Mutations of a minibinder against an ACT domain-containing protein

The target is an ACT domain-containing protein with the sequence: MKDITIVVENKPGALADLGETLGKENINMEGLCGTLCEGEDLIHILVENPGKAYNVLERAGFKIKSQREVLVVEIKDIVKKPGSGGNLFRKLAHEEINIDLIYLAENNRLVIGVDDLKKAKTVL

The starting minibinder has the sequence: SNPLSKDQKMRLLMELSNIMLIFFVMGEDMSDKELQELADEASEVAKKARSDKDIKDLADSIEKAIKKKSYELLFEAIQQNFKLL

Predicted complex (target, then binder):
Amino acid sequence: MKDITIVVENKPGALADLGETLGKENINMEGLCGTLCEGEDLIHILVENPGKAYNVLERAGFKIKSQREVLVVEIKDIVKKPGSGGNLFRKLAHEEINIDLIYLAENNRLVIGVDDLKKAKTVL
Amino acid sequence: SNPLSKDQKMRLLMELSNIMLIFFVMGEDMSDKELQELADEASEVAKKARSDKDIKDLADSIEKAIKKKSYELLFEAIQQNFKLL
Repeated sequence: MKDITIVVENKPGALADLGETLGKENINMEGLCGTLCEGEDLIHILVENPGKAYNVLERAGFKIKSQREVLVVEIKDIVKKPGSGGNLFRKLAHEEINIDLIYLAENNRLVIGVDDLKKAKTVL
Repeated sequence: SNPLSKDQKMRLLMELSNIMLIFFVMGEDMSDKELQELADEASEVAKKARSDKDIKDLADSIEKAIKKKSYELLFEAIQQNFKLL
């Protein structure tokens, strides 16, 4: 699964337009996160089919900043262990893996963007 | 007050998602004061969502999950957040 990062104008209706554009093409936002920046919002979405999502968003005039592969983990598996979410991050830090993106996703999943995805998969 | 637009609803649900994320990631290391401040953030969303019963109830359930330090209540709230989104 991939994260797609979209630049959205900070104005009324912009997020609704995003959601409706994807919904018309049956593209599910399986995860969603946003940050407010001066005049622009960065919106992160988790999608199964990044190629379709890219084409739909580009045709609709959305500015795509980036797309990347991410770790997707089940939160319930993390919580069962001592140190819950903190333990996961300590494991990644111990292997010198940097986390630069984190958000919640559908079906009790956590999305984690890292600088070394292959190594991170061996730690988890 | 006025009904929330779809855009406003999405923004509030994203705020709630961030609150839940902070609790999930850091909650075991947070002081009682820090947990109360996080719970207060959920309460502020509930106030903004007074005209939307579903989002208000969700915000209230997140506040409750934080105050009780309950991951079971948190997981229910996460599922509800995405259903409303």

All structures and binding outcomes described here are computed predictions rather than measurements.

Round 1. The binder takes three mutations: Leu21 to Thr, Lys69 to Arg and Phe82 to Tyr. Leu21, in helix 1, rests on target Ile102 and Leu104; Phe82, in helix 4, covers target Gly31 and Leu104 through Glu106; loop residue Lys69 has no steady partner. The variant is predicted to bind more tightly and becomes the incumbent, the basis for further mutation. Thr21 and Tyr82 keep the old packing and add hydrogen bonds to the target backbone, both at Leu104 and Tyr82 also at Leu32. Their hydroxyls probably help by satisfying backbone polar groups, although neither can be credited alone.

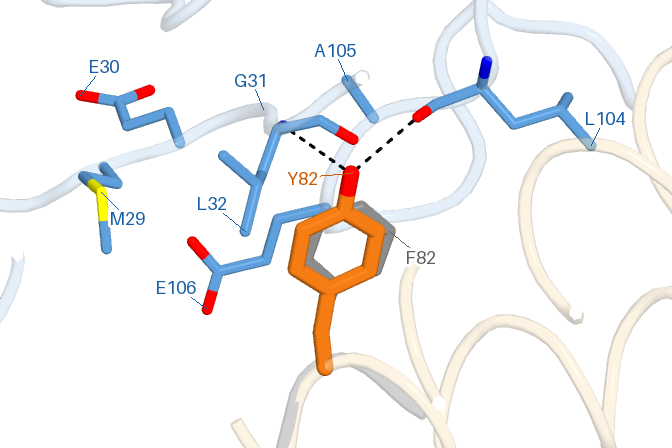
Phe82 to Tyr, with the old side chain gray, the new one orange, and target residues including Gly31, Leu32 and Leu104 blue. Each close-up shows one of several predicted models, with close polar atoms joined by dashes; the text counts only contacts that most of the models share.

Round 2. Ser17 to Gln, Glu28 to Asp and Gln80 to Met are tried together. Only Ser17, in helix 1, reaches the target, grazing its Leu32 and Leu104. The result is a predicted loss. Gln17 lies against target Leu104 and hydrogen-bonds to its backbone, while the other two remain unengaged, so the contacts do not explain the outcome.

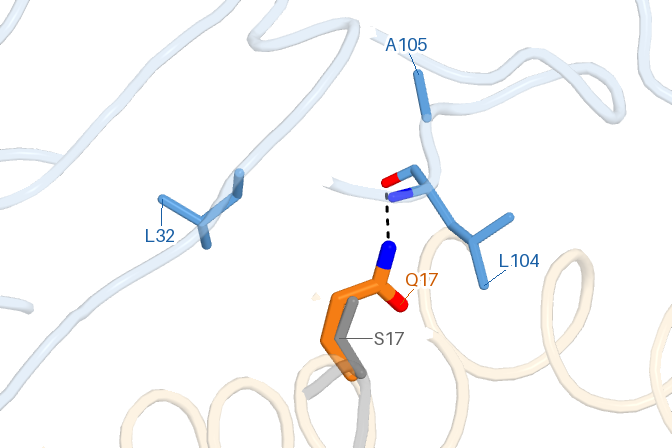
Ser17 to Gln beside target Leu32, Leu104 and Ala105.

Round 3. The mutations are Met14 to Ile in helix 1, with Tyr71 to Phe and Asn81 to Phe in helix 4. Met14 touches target Leu15, Leu32 and Ile43, Tyr71 meets target Val79, and Asn81 has no lasting contact. Superior by the score, this design becomes the incumbent. Ile14 settles on target Leu32, Gly34 and Leu36, Phe81 reaches target Leu32, and Phe71 only skims Val79. Binder Arg11 and Ser17 also gain hydrogen bonds. Better coverage of the nonpolar strand surface may underlie the joint effect.

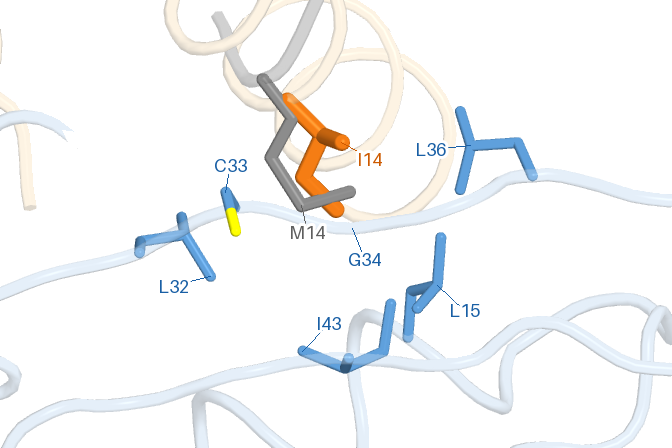
Met14 to Ile among target Leu15, Leu32, Gly34, Leu36 and Ile43.

Round 4. Glu15 to Phe, Thr21 to Leu and Tyr82 to Met alter a binder residue that brushes target Leu36 and both hydroxyls introduced in round 1. The variant is predicted to bind more weakly. Phe15 leans on target Leu36, and Leu21 and Met82 both touch target Leu104, but their predecessors' backbone hydrogen bonds are gone. Added nonpolar contact seems a poor substitute.

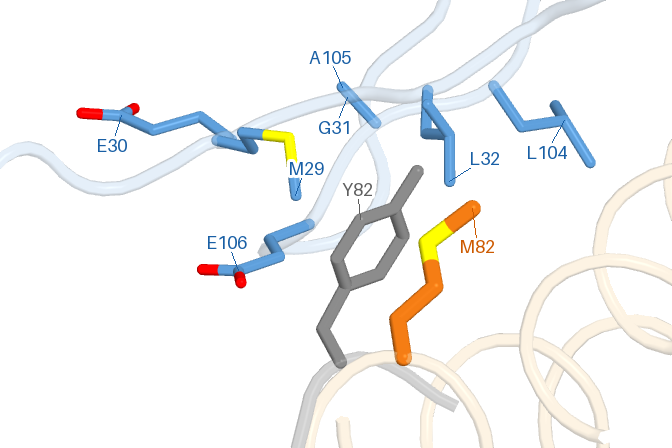
Tyr82 to Met near target Gly31, Leu32 and Leu104 through Glu106.

Round 5. Val25 to Ile and Gln79 to Ser accompany Tyr82 to Met. Val25 sits against target Phe89 and Ile102, Gln79 grazes target Asn108, and Tyr82 bridges the target strands bearing Leu32 and Leu104. A large predicted loss follows. Ile25 keeps the same partners, but Met82 holds only target Ala105 and Glu106, and binder Thr21 loses its hydrogen bond. The broken bridge, shared with round 4, is a likely contributor.

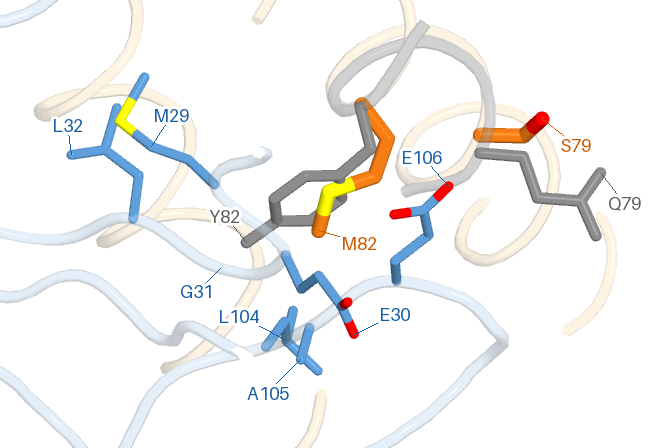
Tyr82 to Met and Gln79 to Ser, with target Met29 through Leu32 and Leu104 through Glu106.

Round 6. Helix 4 and the tail receive Phe75 to Asn, Ile78 to Leu, Phe81 to Tyr and Leu85 to Glu. Phe75 covers target Ile75, Val79 and Asn108, binder Ile78 meets target Leu104, and the last two share target Leu32. The design is far inferior by the score. Leu78 preserves its contact, but Asn75 retains only Val79, and Tyr81 and Glu85 scarcely reach the target. The more polar side chains probably cover these hydrophobic patches poorly.

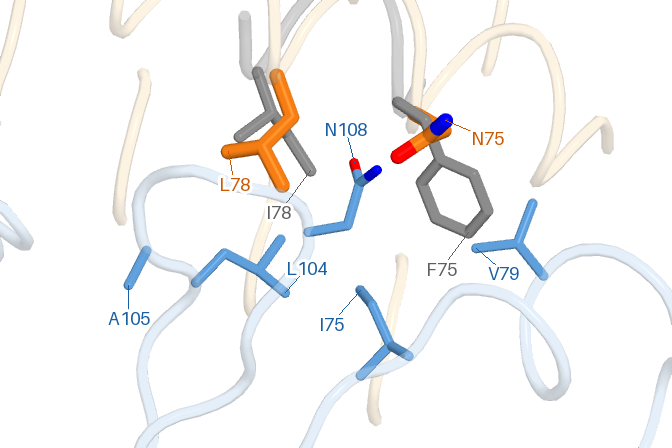
Ile78 to Leu and Phe75 to Asn opposite target Ile75, Val79, Leu104 and Asn108.

Round 7. Helix 1 takes Asp7 to Asn, Ile14 to Ser and Met20 to Gln. Asp7 hydrogen-bonds to the target backbone from Gly13 through Ala16, Ile14 covers the target's Leu32 strand, and Met20 skims target Leu104. Predicted binding is much weaker. Asn7 keeps only the bond to target Leu15, and Ser14 trades packing for a backbone bond to target Gly34. A carboxylate suits the free amide groups at the start of a helix, so Asn probably caps this target helix less well.

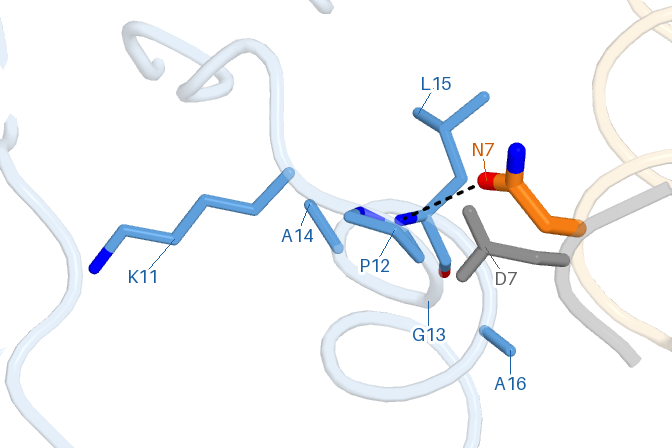
Asp7 to Asn beside target Lys11 through Ala16.

Round 8. The binder mutations are Arg11 to His, Ser17 to Leu and Ile78 to Tyr. Arg11 forms a salt bridge with target Asp41, Ser17 bonds to the backbone of target Leu32, and Ile78 rests on target Leu104. The predicted loss is large. His11 keeps a hydrogen bond to Asp41, Leu17 offers only packing, and Tyr78 adds bonds to target Asn108. The lost charge pair and backbone bonds, including that of binder Thr21, may outweigh the additions.

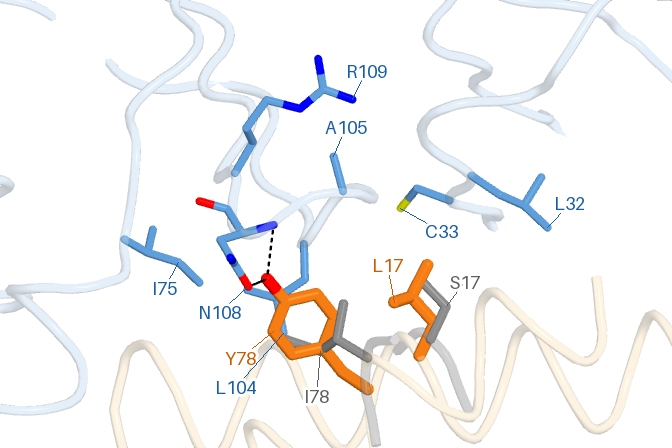
Ile78 to Tyr and Ser17 to Leu near target Leu32, Cys33, Leu104 and Asn108.

Round 9. Met10 to Gln, Phe24 to Glu and Phe75 to Met come next. Met10 touches target Leu15, both rings cover target Ile75 and Val79, and Phe24 also reaches target Leu104 and Leu110. The variant is predicted to bind much more weakly. Gln10 and Glu24 gain backbone bonds, but Glu24 gives up Val79 and Leu110, and Met75 nearly disengages. Placing a charge on this hydrophobic patch while uncovering part of it is probably costly.

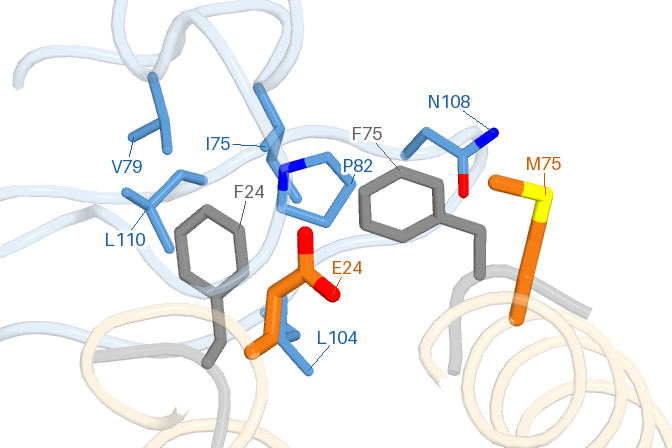
Phe24 to Glu and Phe75 to Met facing target Ile75, Val79, Leu104 and Leu110.

Round 10. This round combines Lys6 to Glu, Ile14 to Val, Phe71 to Thr and Ile78 to Glu. Their respective partners on the target are Glu20, the Leu32 strand, Val79 (marginally) and Leu104. The design is inferior by the score. Val14 keeps its contacts and Thr71 meets Val79, but Glu6 forfeits a salt bridge and Glu78 leaves Leu104 for the backbone of target Asn108. The new acids are the likelier causes.

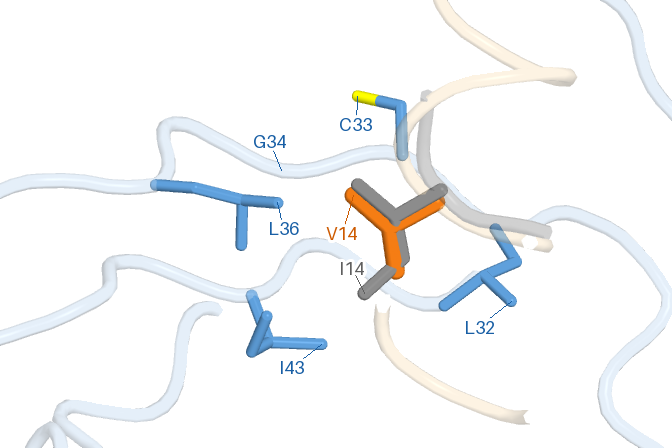
Ile14 to Val against target Leu32, Gly34 and Leu36.

Round 11. Thr21 to Asn comes with Leu35 to Phe and Lys68 to Glu, which lie off the interface in helices 2 and 3. Thr21 touches target Ile102 and Tyr103 and bonds to the Leu104 backbone. The outcome is a predicted loss. Asn21 bonds to the backbone of target Ile102 instead, while binder Ser17 and Lys6 lose their polar links. This rearrangement may be responsible, though the distant mutations could also matter.

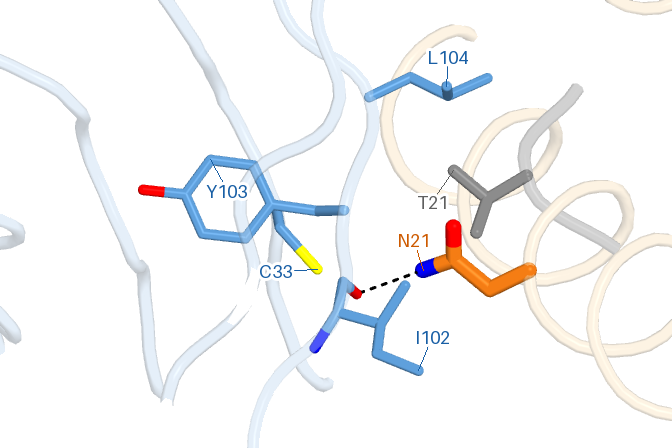
Thr21 to Asn beside target Cys33 and Ile102 through Leu104.

Round 12. The mutations are Asp7 to Met, Ser17 to Arg, Phe24 to Leu and Tyr82 to Arg. Asp7 caps the target helix, Ser17 and Tyr82 bond to its strands, and Phe24 covers the patch around target Ile75. The design is far inferior by the score. Its placement on the target is too uncertain to assign contacts, plausibly because several anchors disappear at once.

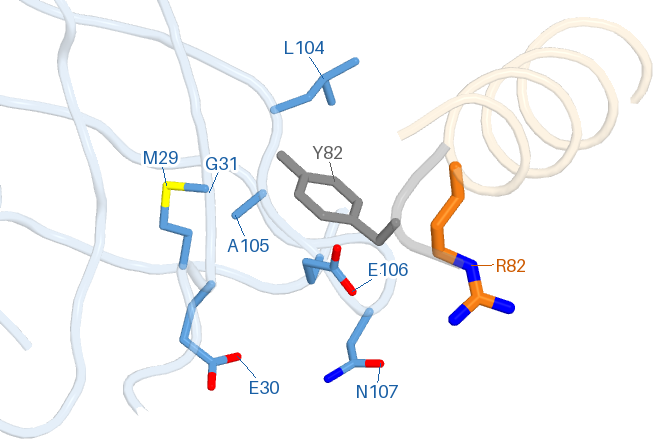
Tyr82 to Arg, with target Met29 through Gly31 and Leu104 through Asn107.

Round 13. Ser17 to Phe and Asn18 to Tyr join Phe75 to Met. Ser17 and Asn18 bond to the target backbone at Leu32 and Gly34 respectively, and Phe75 lies over target Ile75, Val79 and Asn108. Much weaker binding is predicted, and no reliable bound arrangement emerges. Neighboring aromatic rings may crowd a strand that favors polar partners, but this remains conjecture.

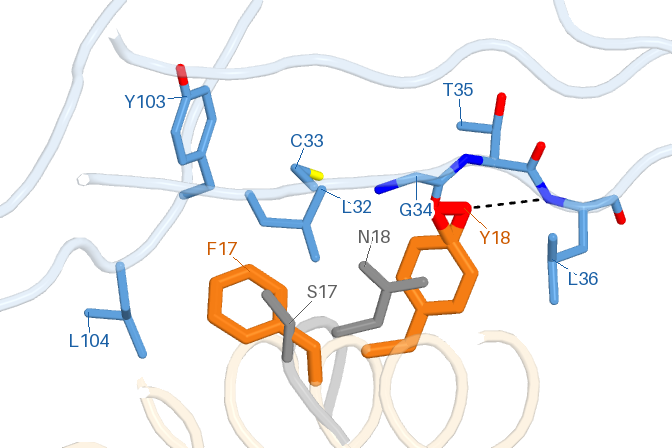
Ser17 to Phe and Asn18 to Tyr, with target Leu32 through Leu36, Tyr103 and Leu104.

Round 14. The binder receives Asn2 to Lys, Ser17 to His, Thr21 to Asn and Ser61 to Leu. Only Ser17 and Thr21 engage the target, bonding to its backbone at Leu32 and Leu104. Predicted binding is essentially unchanged, and the incumbent stays. His17 bonds to both backbone sites and Asn21 to Leu104, while binder Ile14 leaves target Leu32. Gains and losses may roughly cancel.

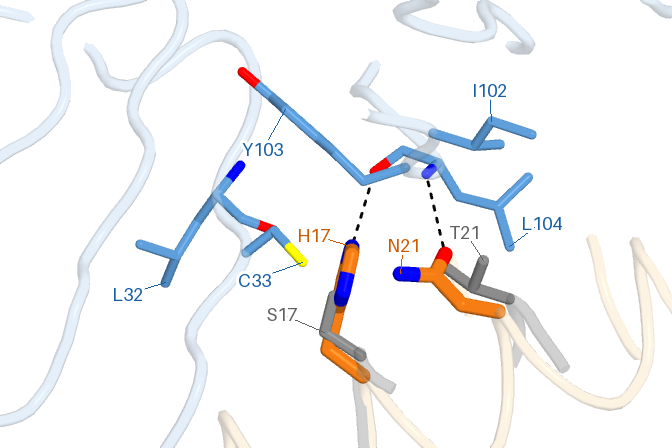
Ser17 to His and Thr21 to Asn near target Leu32, Cys33, Tyr103 and Leu104.

Round 15. Asn18 to Phe, Thr21 to Leu and Tyr82 to Phe replace binder residues bonded to the target backbone, and Leu85 to Pro replaces one resting on target Met29 and Leu32. A large predicted loss results. Leu21 and Phe82 still pack but lack hydroxyls, and Phe18 and Pro85 make no steady contact. This again suggests that the strands need hydrogen-bond partners as well as cover.

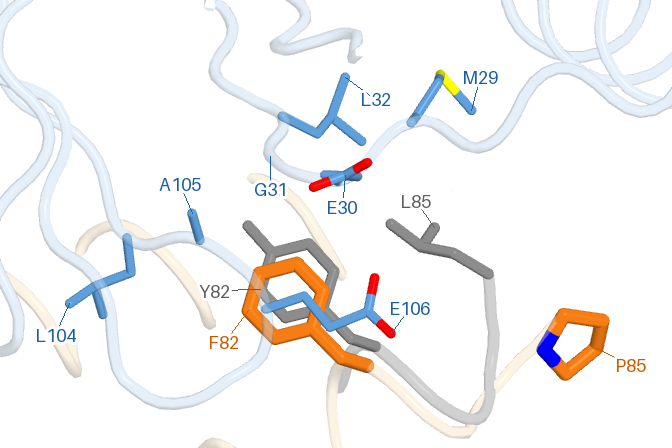
Tyr82 to Phe and Leu85 to Pro near target Met29, Gly31, Leu32 and Leu104.

Round 16. Asn18 to His, Thr21 to Asn and Lys56 to Gln change the partners of target Gly34 and Leu104, along with an unengaged residue in helix 3. The variant is predicted to bind more weakly. Asn21 keeps the Leu104 bond, but His18 only brushes Gly34, and binder Ser17 loses its bond to target Leu32. A looser hold on that strand is a plausible cause.

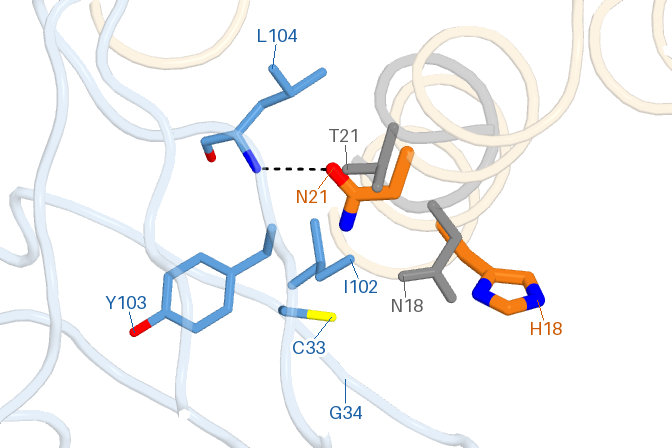
Thr21 to Asn and Asn18 to His beside target Gly34 and Ile102 through Leu104.

Round 17. The mutations are Asn2 to Pro, Ser17 to Gln, Gly27 to Ser and Phe75 to Leu. Ser17 bonds to the backbone of target Leu32, Phe75 covers target Ile75, Val79 and Asn108, and the others have no steady partners. A predicted gain makes this the incumbent. Leu75 keeps the ring's contacts, Gln17 bonds to the target backbone at both Leu32 and Leu104, and binder Glu28 gains a bond to target Gly83, although binder Thr21 loses its own. The new bridge may help, but Gln17 also appears in the predicted loss of round 2, so any benefit seems to depend on context.

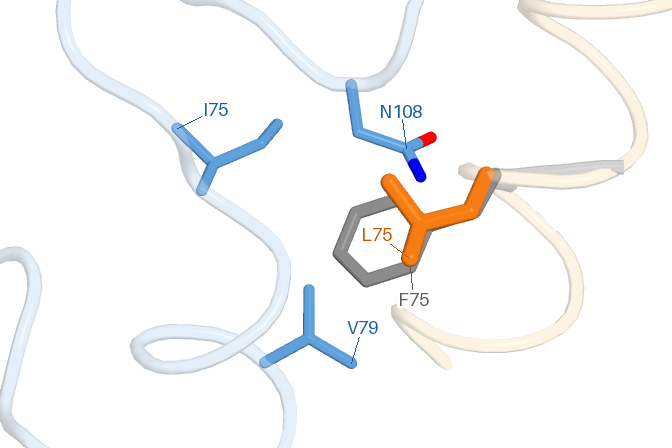
Phe75 to Leu against target Ile75, Val79 and Asn108.

The best design carries the mutations of rounds 1, 3 and 17, has a confidently modelled interface, and is predicted to bind far more tightly than the start: SPPLSKDQKMRLLIELQNIMTIFFVMSEDMSDKELQELADEASEVAKKARSDKDIKDLADSIEKAIKKRSFELLLEAIQQFYKLL

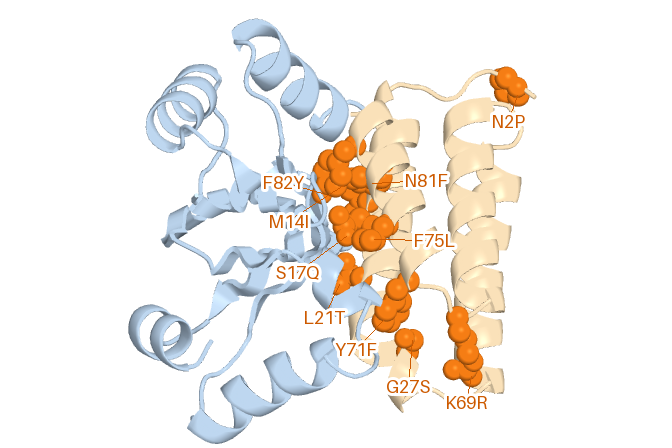
The final complex, with the target pale blue, the binder pale orange and side chains that differ from the start as orange spheres.

The predictions favor a binder that hydrogen-bonds to the target's backbone while covering the hydrophobic surface beside it, although no round isolates a single mutation. Binder Asp7 caps the target helix beginning at Ala14, Tyr82 and Gln17 each bridge target Leu32 and Leu104, and Asn18 bonds to target Gly34. Small, polar Thr suits binder position 21. Positive charges at binder positions 6 and 11 pair with target Glu20 and Asp41.

Nonpolar side chains are favored at binder positions 10, 14 and 85, over target Leu15, Leu36 and Leu32, and at 24, 25, 75 and 78, over target Ile75, Val79, Phe89, Ile102 and Leu104. Position 75 accepts Leu or Phe, whereas Met and Asn appear only in predicted losses. The predictions argue against replacing Asp7 or Tyr82, removing the salt bridges, putting acids at 24, 78 or 85, and placing bulky hydrophobic groups at 17 or 18. Extra hydrogen bonds look most useful when the surrounding hydrophobic cover largely survives.